# Shaping a minibinder for a putative oxidase domain

The target is a protein from Elstera cyanobacteriorum containing a putative pyridoxamine 5'-phosphate oxidase domain. The site of interest spans several strands and their neighboring loops and helices.

Target sequence: MAAQVYPSPDLARFLEGPITAVLAVAGPGGIPVITRGIACQWRGDEVGIFLNGLDRTMIDPVPPLGASVAGVMCRPTSLQTYQIKGRFLGLRDADAGEQHWLLGAVERMVVEFQKVDYPEPQSRAYLGYDPALLTVFRYRPEAIFDQTPGPQAGRQIAGAA

The 63-residue starting minibinder: VVTLDEVGKEALRQLFKFLFDILTKKILKLFAKQAGFDDVDDDDFDSEELIEKMLEYYDGLAN

Structure prediction before any mutation:
């Protein structure tokens, strides 16, 4: 009977802005499997992380539904950081609206990287993807932690302990 | 069996590696200084040691 977690409007806006996204998901034998995402959206009761083709292959074999997930999202210019824990809901192809949205998200992230002295060519290589292989990693949040460095670091801001 | 805390710790480790390996050392140093680590101003610091110290710090504060 775990209660579902919904984002504040501020958190939802933070996630749709420029962020780095790293995922860990419990794999076979409980060993974490790691990938990263290009961008993130929280819509309703699920978080979607956009994976390019290579990112997608990093989680093969596909984890079972319900596997424990931790996503860590950090904005490089502010160091604002959240960890969002939850349960895996599966993979799907990105839809047309998501494909369109991601074009803008990439441009905003290139600008963010430049602000921390990461050059544009390297940023575009990091954020690059083949639209035909763009995948959405879906999970249902169960807890949110503020991991921004400072005196409030590690504080749980949503969900059951 | 990996608990949620272990999965979360691993996600943080990969963030710190990304900040060091892909972005400049400057961002990892700034993150660490904001968390209270003063010995990161030296360009000769051991990044793997710093990452482990950061993980221990967060492990002590968050689940």
């Amino acid at each position: 009977m775990a209660a579902q977690v919904y984002p504040s409007p501020d958190l939802a806006r933070f996630l749709e802005g420029p962020i780095t996204a790293v995922l860990a998901v419990a794999g076979p034998g409980g060993i974490p499997v790691i990938t990263r995402g290009i961008a993130c959206q929280w819509r309703g009761d699920e978080v979607g992380i956009f994976l390019n083709g290579l990112d997608r292959t990093m989680i093969d074999p596909v984890p079972p539904l319900g596997a424990s997930v931790a996503g860590v999202m950090c904005r490089p210019t502010s160091l604002q950081t959240y960890q969002i824990k939850g349960r895996f809901l599966g993979l799907r192809d990105a839809d047309a609206g998501e494909q369109h949205w991601l074009l803008g998200a990439v441009e905003r992230m290139v600008v963010e990287f430049q602000k921390v002295d990461y050059p544009e060519p390297q940023s575009r290589a990091y954020l690059g993807y083949d639209p035909a292989l763009l995948t959405v990693f879906r999970y249902r949040p169960e807890a949110i932690f503020d991991q921004t460095p400072g005196p409030q670091a590690g504080r749980q801001i949503a969900g059951a302990a | 069996v990996v608990t949620l805390d272990e999965v979360g710790k691993e996600a943080l480790r990969q963030l710190f590696k990304f900040l060091f390996d892909i972005l400049t050392k400057k961002i990892l140093k700034l993150f660490a200084k904001q968390a209270g680590f003063d010995d990161v101003d030296d360009d000769d610091f051991d990044s793997e040691e710093l990452i482990e110290k950061m993980l221990e710090y967060y492990d002590g504060l968050a689940n």

All structures and binding effects described here are computed, not measured. Each candidate makes substitutions in the template, the best binder so far.

## 1. G8S

Binder Gly8 lies in a loop, its contacts unknown because the starting design cannot be placed reliably. Is the G8S candidate predicted to bind worse?

Result: No, it is predicted to bind better, and becomes the template. Ser8 only grazes target Ala70, Gln83 and Lys85, which explains little; serine may restrain a flexible loop.

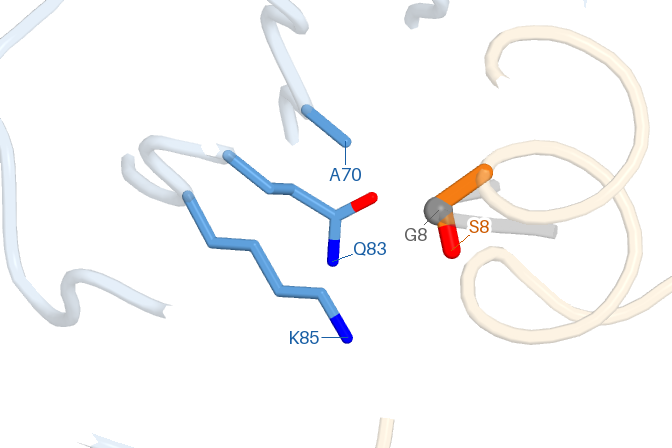
G8S near target Ala70, Gln83 and Lys85, with old in gray, new in orange and target residues in blue. In every panel, a dashed line is a polar contact in that particular model; the text counts only contacts that most of the models share.

## 2. L19Q, Q34R and A35E

In binder helix 1, Leu19 rests against target Cys74 and Pro76. In helix 2, Gln34 skims the loop around target Pro149, and Ala35 meets that proline. Which should bind more strongly, candidate or template?

Result: The template, by a wide predicted margin. The candidate has no dependable placement. Losing a nonpolar contact or adding charges could be responsible.

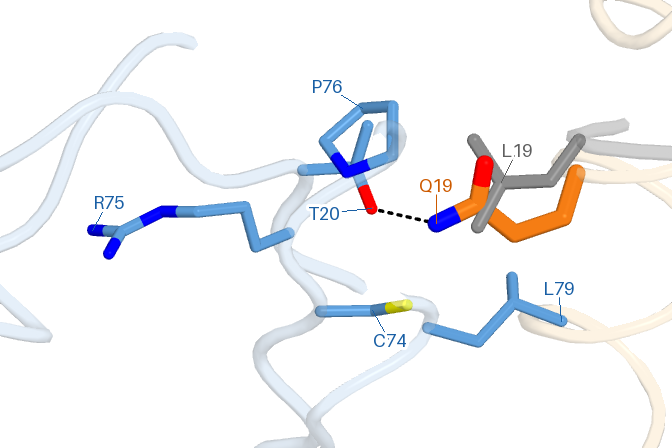
L19Q beside target Thr20, Cys74 and Pro76.

## 3. L15A and Y58L

Binder Leu15, in helix 1, touches target Ala21, Val22, Val72 and Cys74. Tyr58, in binder helix 3, hydrogen-bonds to the target's Gln147 backbone and touches Ala153. Is modelled binding more or less avid after these substitutions?

Result: Apparently neither, so the template stays. Ala15 retains target Val22 and Val72, while Leu58 meets target Pro149. New hydrogen bonds from binder Ser8 to target Gln83 and Lys85 may offset lost packing.

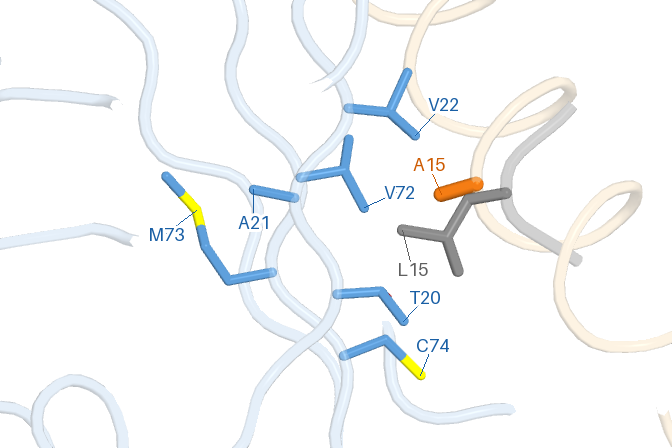
L15A facing target Val22, Val72 and Cys74.

## 4. L15Q and Y58H

The same binder residues change again: Leu15 on the target's valines, and Tyr58 by target Gln147. Is this pair an improvement or a liability?

Result: A predicted liability. Gln15 hydrogen-bonds to target Thr20 and the Val72 backbone, but His58 loses tyrosine's backbone bond. The new bonds may not repay the cost of burying a polar amide, though either substitution could be responsible.

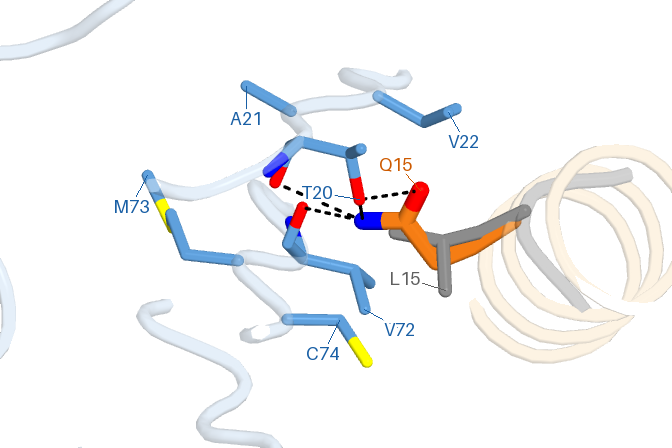
L15Q among target Thr20, Val22 and Val72.

## 5. V7M, L12N and L61I

Binder loop residue Val7 contacts target Ala24, Pro32 and Ile34. Leu12, in binder helix 1, meets target Val72 and Gln147, and Leu61, in the binder's tail, meets target Ala153. Does this candidate bind better in the model?

Result: Yes, far better, and all three substitutions carry forward. The binder shifts: Asn12 hydrogen-bonds to target Gln83, Met7 brushes target Pro32, and Ile61 keeps target Ala153. Binder Ala11 gains target Pro32, and binder Leu15 gains target Leu23 and Ala24. This new seating may explain the gain, which cannot be assigned to one substitution.

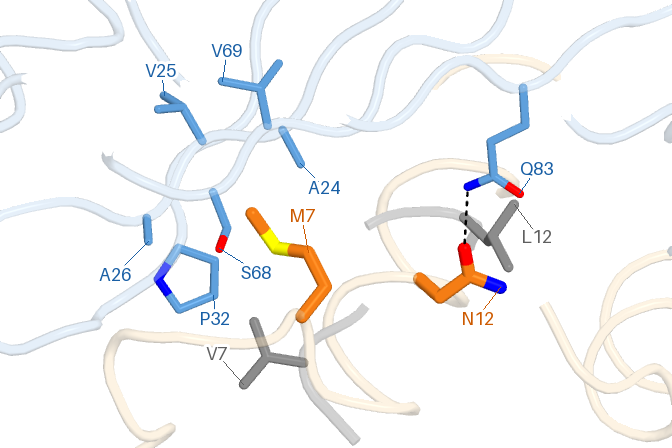
V7M and L12N near target Pro32 and Gln83, with the old binder overlaid on the new pose.

## 6. A11Y and T24L

Ala11, in binder helix 1, sits against target Pro32, and binder loop residue Thr24 against target Tyr118. Is this candidate expected to bind worse than the template?

Result: Yes, much worse. Tyr11 adds hydrogen bonds to the target backbone at Ala26 and Gly30, and Leu24 keeps target Tyr118, but binder Tyr57 loses target Pro149. These contacts do not readily explain so large a drop.

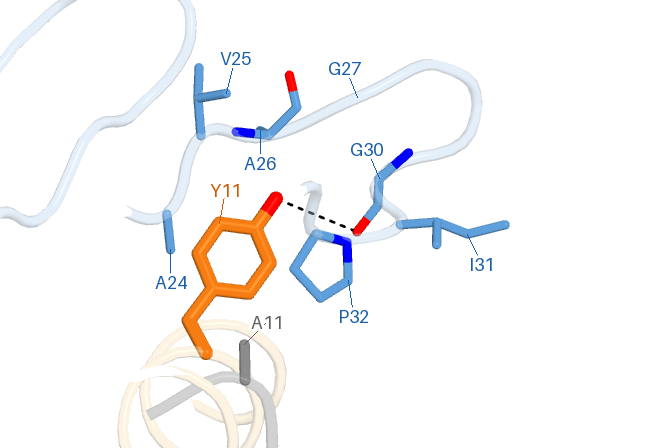
A11Y beside target Ala26, Gly30 and Pro32.

## 7. N12D and A35D

Binder Asn12 bonds to target Gln83, while binder Ala35 lightly touches target Pro149 and Gly150. How does the candidate rank against the template?

Result: The template is predicted to bind far more strongly. Asp12 bonds to target Gln83 and Gln147, yet the binder moves, giving up the recent gains of its Ala11 and Leu15. Two added negative charges may be costly against largely uncharged surfaces.

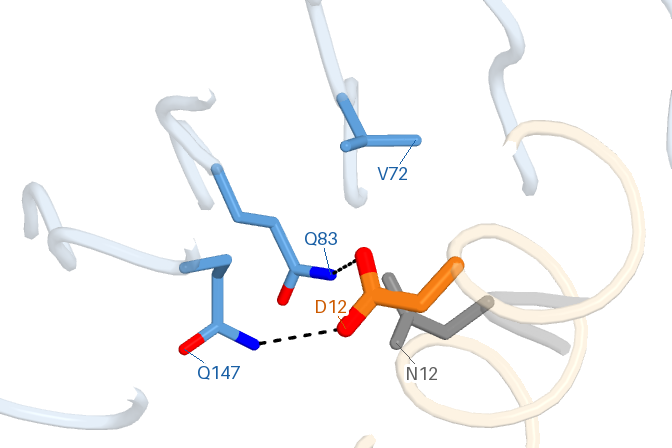
N12D near target Gln83 and Gln147, with the two binders overlaid.

## 8. L15Q and F18I

Binder Leu15 now covers target Val22, Leu23, Ala24, Ala70 and Val72. Its helix neighbor Phe18 lies on target Val22, Ile34, Thr35 and Arg36. Should the candidate bind more or less avidly?

Result: Much less avidly, the prediction suggests. In an altered pose, Gln15 bonds to target Thr20, and Ile18 trades the ring's contacts for target Tyr126. Both substitutions plausibly erode hydrophobic packing on the strands.

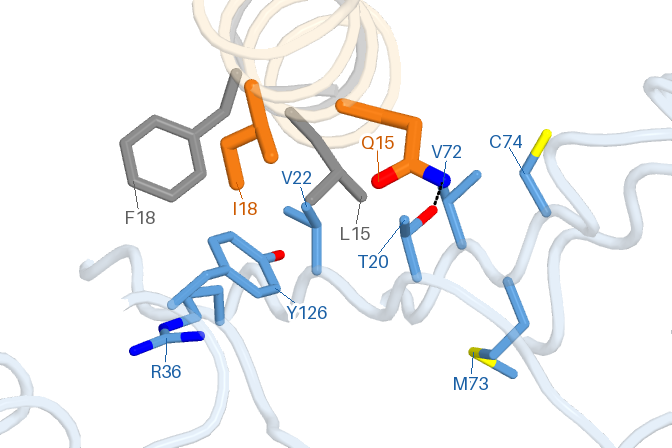
L15Q and F18I near target Thr20, Val22 and Tyr126, with the binders overlaid.

## 9. L15Y and F16Y

Binder Leu15 occupies the nonpolar strand patch, and adjacent Phe16 touches target Val72 and Gln147. Do two tyrosines help or hinder?

Result: They greatly hinder predicted binding, and no trustworthy pose emerges. Extra bulk and hydroxyl groups probably fit this patch poorly.

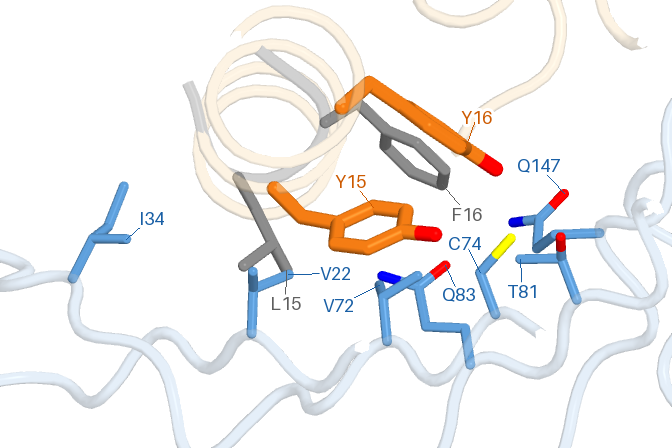
L15Y and F16Y laid onto the earlier pose, near target Val22, Val72 and Gln147.

## 10. I22L and A62P

Ile22, in binder helix 1, contacts target Thr20 and Tyr126. Ala62, in the binder's tail, just reaches target Gly154. Does the binder do better with these substitutions?

Result: Yes, predicted binding improves, and this becomes the template. Leu22 keeps both contacts and adds a backbone hydrogen bond to target Tyr118. Pro62 rests on target Gly154, its backbone bonding to target Gln147. Binder Asp5 gains a salt bridge to target Arg87, and binder Asn63 a backbone bond to target Lys85. Proline may steady the tail, though its effect is not isolated.

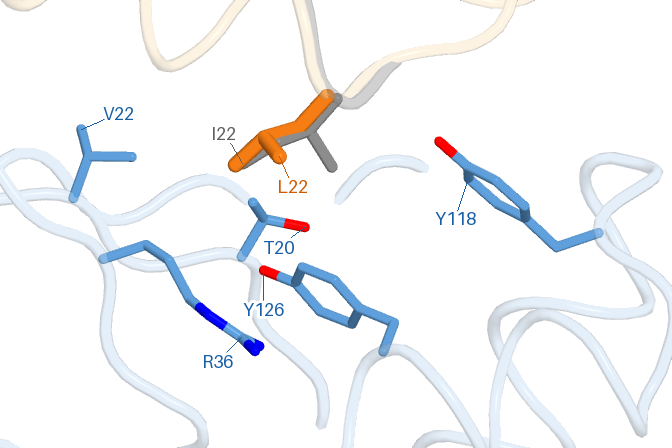
I22L beside target Thr20, Tyr118 and Tyr126.

## 11. L22W, T24L and P62N

Binder Leu22 and Thr24 both engage target Tyr118, while binder Pro62 meets target Gln147 and Gly154. Is this candidate a poorer binder in the model?

Result: Yes, far poorer, with no reliable placement. Tryptophan may crowd the site, or asparagine loosen the tail. T24L, shared with candidate 6, is also suspect.

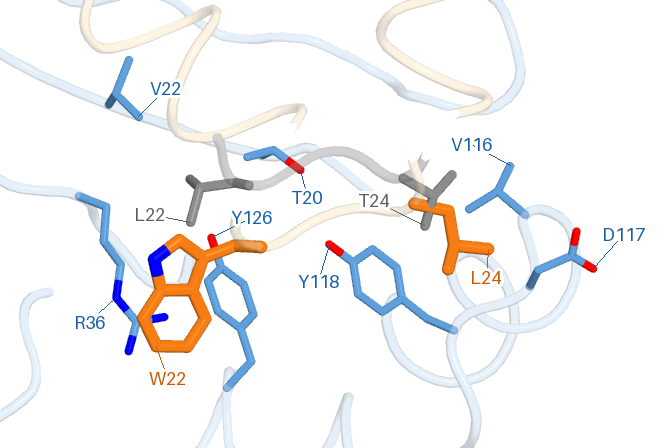
L22W and T24L laid onto the earlier pose, near target Tyr118 and Tyr126.

## 12. L15Y and N63V

Binder Leu15 sits on the strand patch, and the binder's terminal Asn63 bonds to target Lys85 through both backbone and side chain. Which ranks higher, candidate or template?

Result: The template, with much stronger computed binding. Tyr15 bonds to target Thr20 in a displaced pose, and Val63 keeps only the backbone bond. As in candidate 9, tyrosine may be too large for leucine's place.

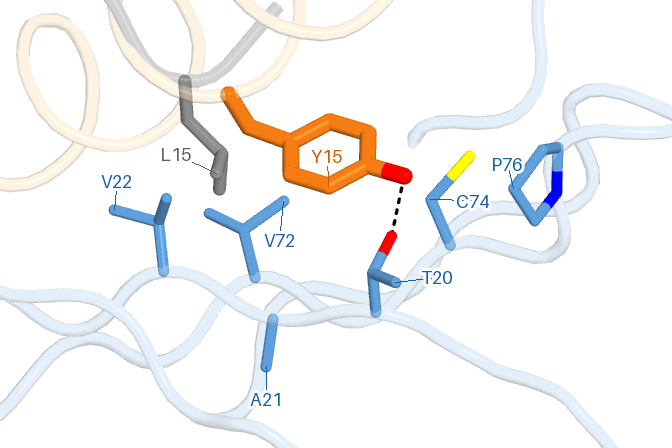
L15Y near target Thr20, Val22 and Cys74, with the binders overlaid.

## 13. F16Y and Y58K

Binder Phe16 touches target Val72 and Gln147, and binder Tyr58 leans on that glutamine and bonds to its backbone. Does modelled binding grow more or less avid?

Result: Far less avid, it seems. Tyr16 bonds to target Thr81 and the Gln147 backbone, while Lys58 keeps its bond but loses the packing. The binder shifts, perhaps to satisfy the new hydroxyl.

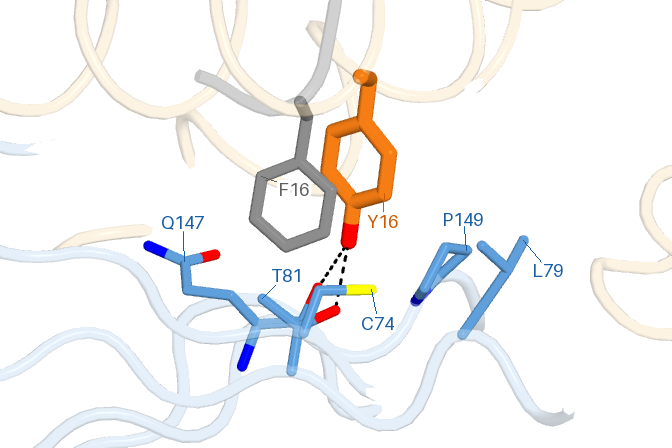
F16Y near target Thr81, Gln147 and Pro149, with the binders overlaid.

## 14. L4N

Leu4, in the binder's opening loop, makes glancing contact with target Ala26, Gly29 and Gly30. Is L4N an asset or a liability?

Result: Neither; it is predicted to be neutral, and the template stays. Asn4 has no lasting target contact, suggesting this position contributes little. Binder Leu22 loses its backbone bond without evident cost.

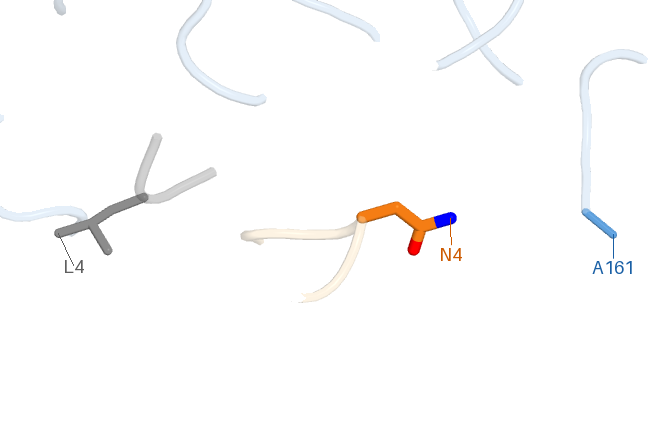
L4N shown with target Ala161.

## 15. V1H and L22I

The binder's first residue, Val1, has no consistent partner, while its Leu22 contacts target Thr20, Tyr118 and Tyr126. Is binding expected to improve?

Result: No, it looks about the same, and neither substitution is kept. His1 stays free, and Ile22 retains target Thr20 and Tyr126. Either isomer seems adequate, hinting that A62P mattered more in candidate 10.

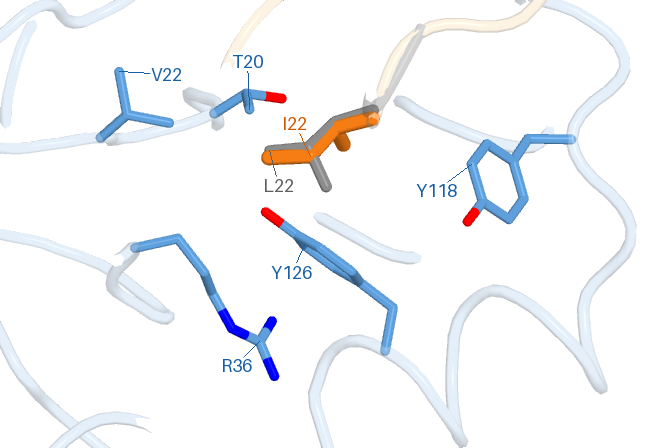
L22I beside target Thr20, Tyr118 and Tyr126.

## 16. V2I and I27F

Binder loop residue Val2 has no stable contact, while Ile27, in binder helix 2, meets target Pro76 and Val116. Does this candidate fare worse than the template?

Result: Yes, predicted binding is weaker. Ile2 reaches target Pro32, but Phe27 loses target Pro76, and the salt bridge breaks as the binder moves. The ring may be too bulky here.

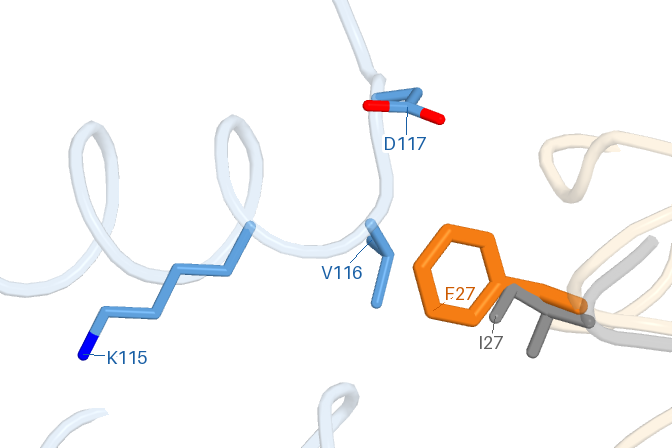
I27F near target Lys115, Val116 and Asp117, with the binders overlaid.

## 17. F16N and I27V

Binder Phe16 covers target Val72 and Gln147, and binder Ile27 bridges target Pro76 and Val116. Which should hold the target more tightly, candidate or template?

Result: The template, by a large computed margin. The candidate finds no convincing pose, perhaps because both substitutions remove nonpolar surface.

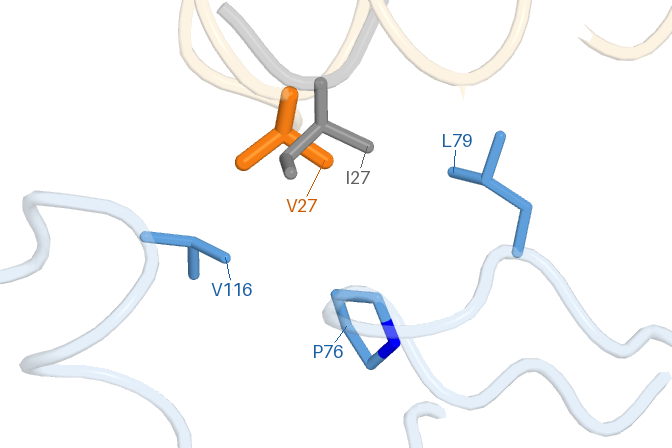
I27V laid onto the earlier pose, near target Pro76, Leu79 and Val116.

## What the target asks of a binder

Candidate 10 is the best overall, predicted to bind far better than the start. It carries V7M, G8S, L12N, I22L, L61I and A62P.

Final sequence: VVTLDEMSKEANRQLFKFLFDLLTKKILKLFAKQAGFDDVDDDDFDSEELIEKMLEYYDGIPN

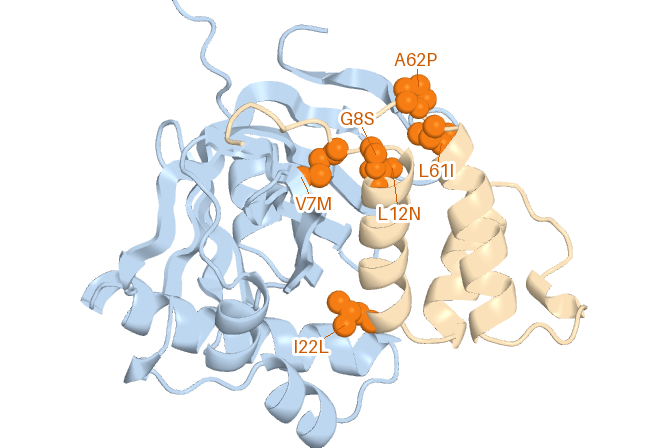
The final complex, with the target pale blue, the binder pale orange and substituted side chains as orange spheres.

The predictions favor a hydrophobic face on binder helix 1, with Leu15, Phe16, Phe18 and Leu19 covering the strands around target Val22, Val72 and Cys74. Leucine or isoleucine suits binder position 22, against target Tyr126. In helix 2, binder Ile27 and Phe31 extend the packing to target Pro76, Leu79 and Val116.

Around this core, the favored design adds polar links from binder to target: neutral Asn12 to Gln83, Asp5 to Arg87, Asn63 to Lys85, and Tyr58 and the Pro62 backbone to Gln147. Binder positions 1 and 4 appear tolerant.

The predictions disfavor glutamine or tyrosine at binder position 15, although alanine is tolerated in an earlier pose. They also argue against polar groups at 16 and 19, negative charges at 12 and 35, large rings at 11, 22 and 27, and leucine at 24. These warnings come from combined substitutions, so each is tentative. Across the candidates, extra hydrogen bonds seldom appear to compensate for disturbing the hydrophobic fit.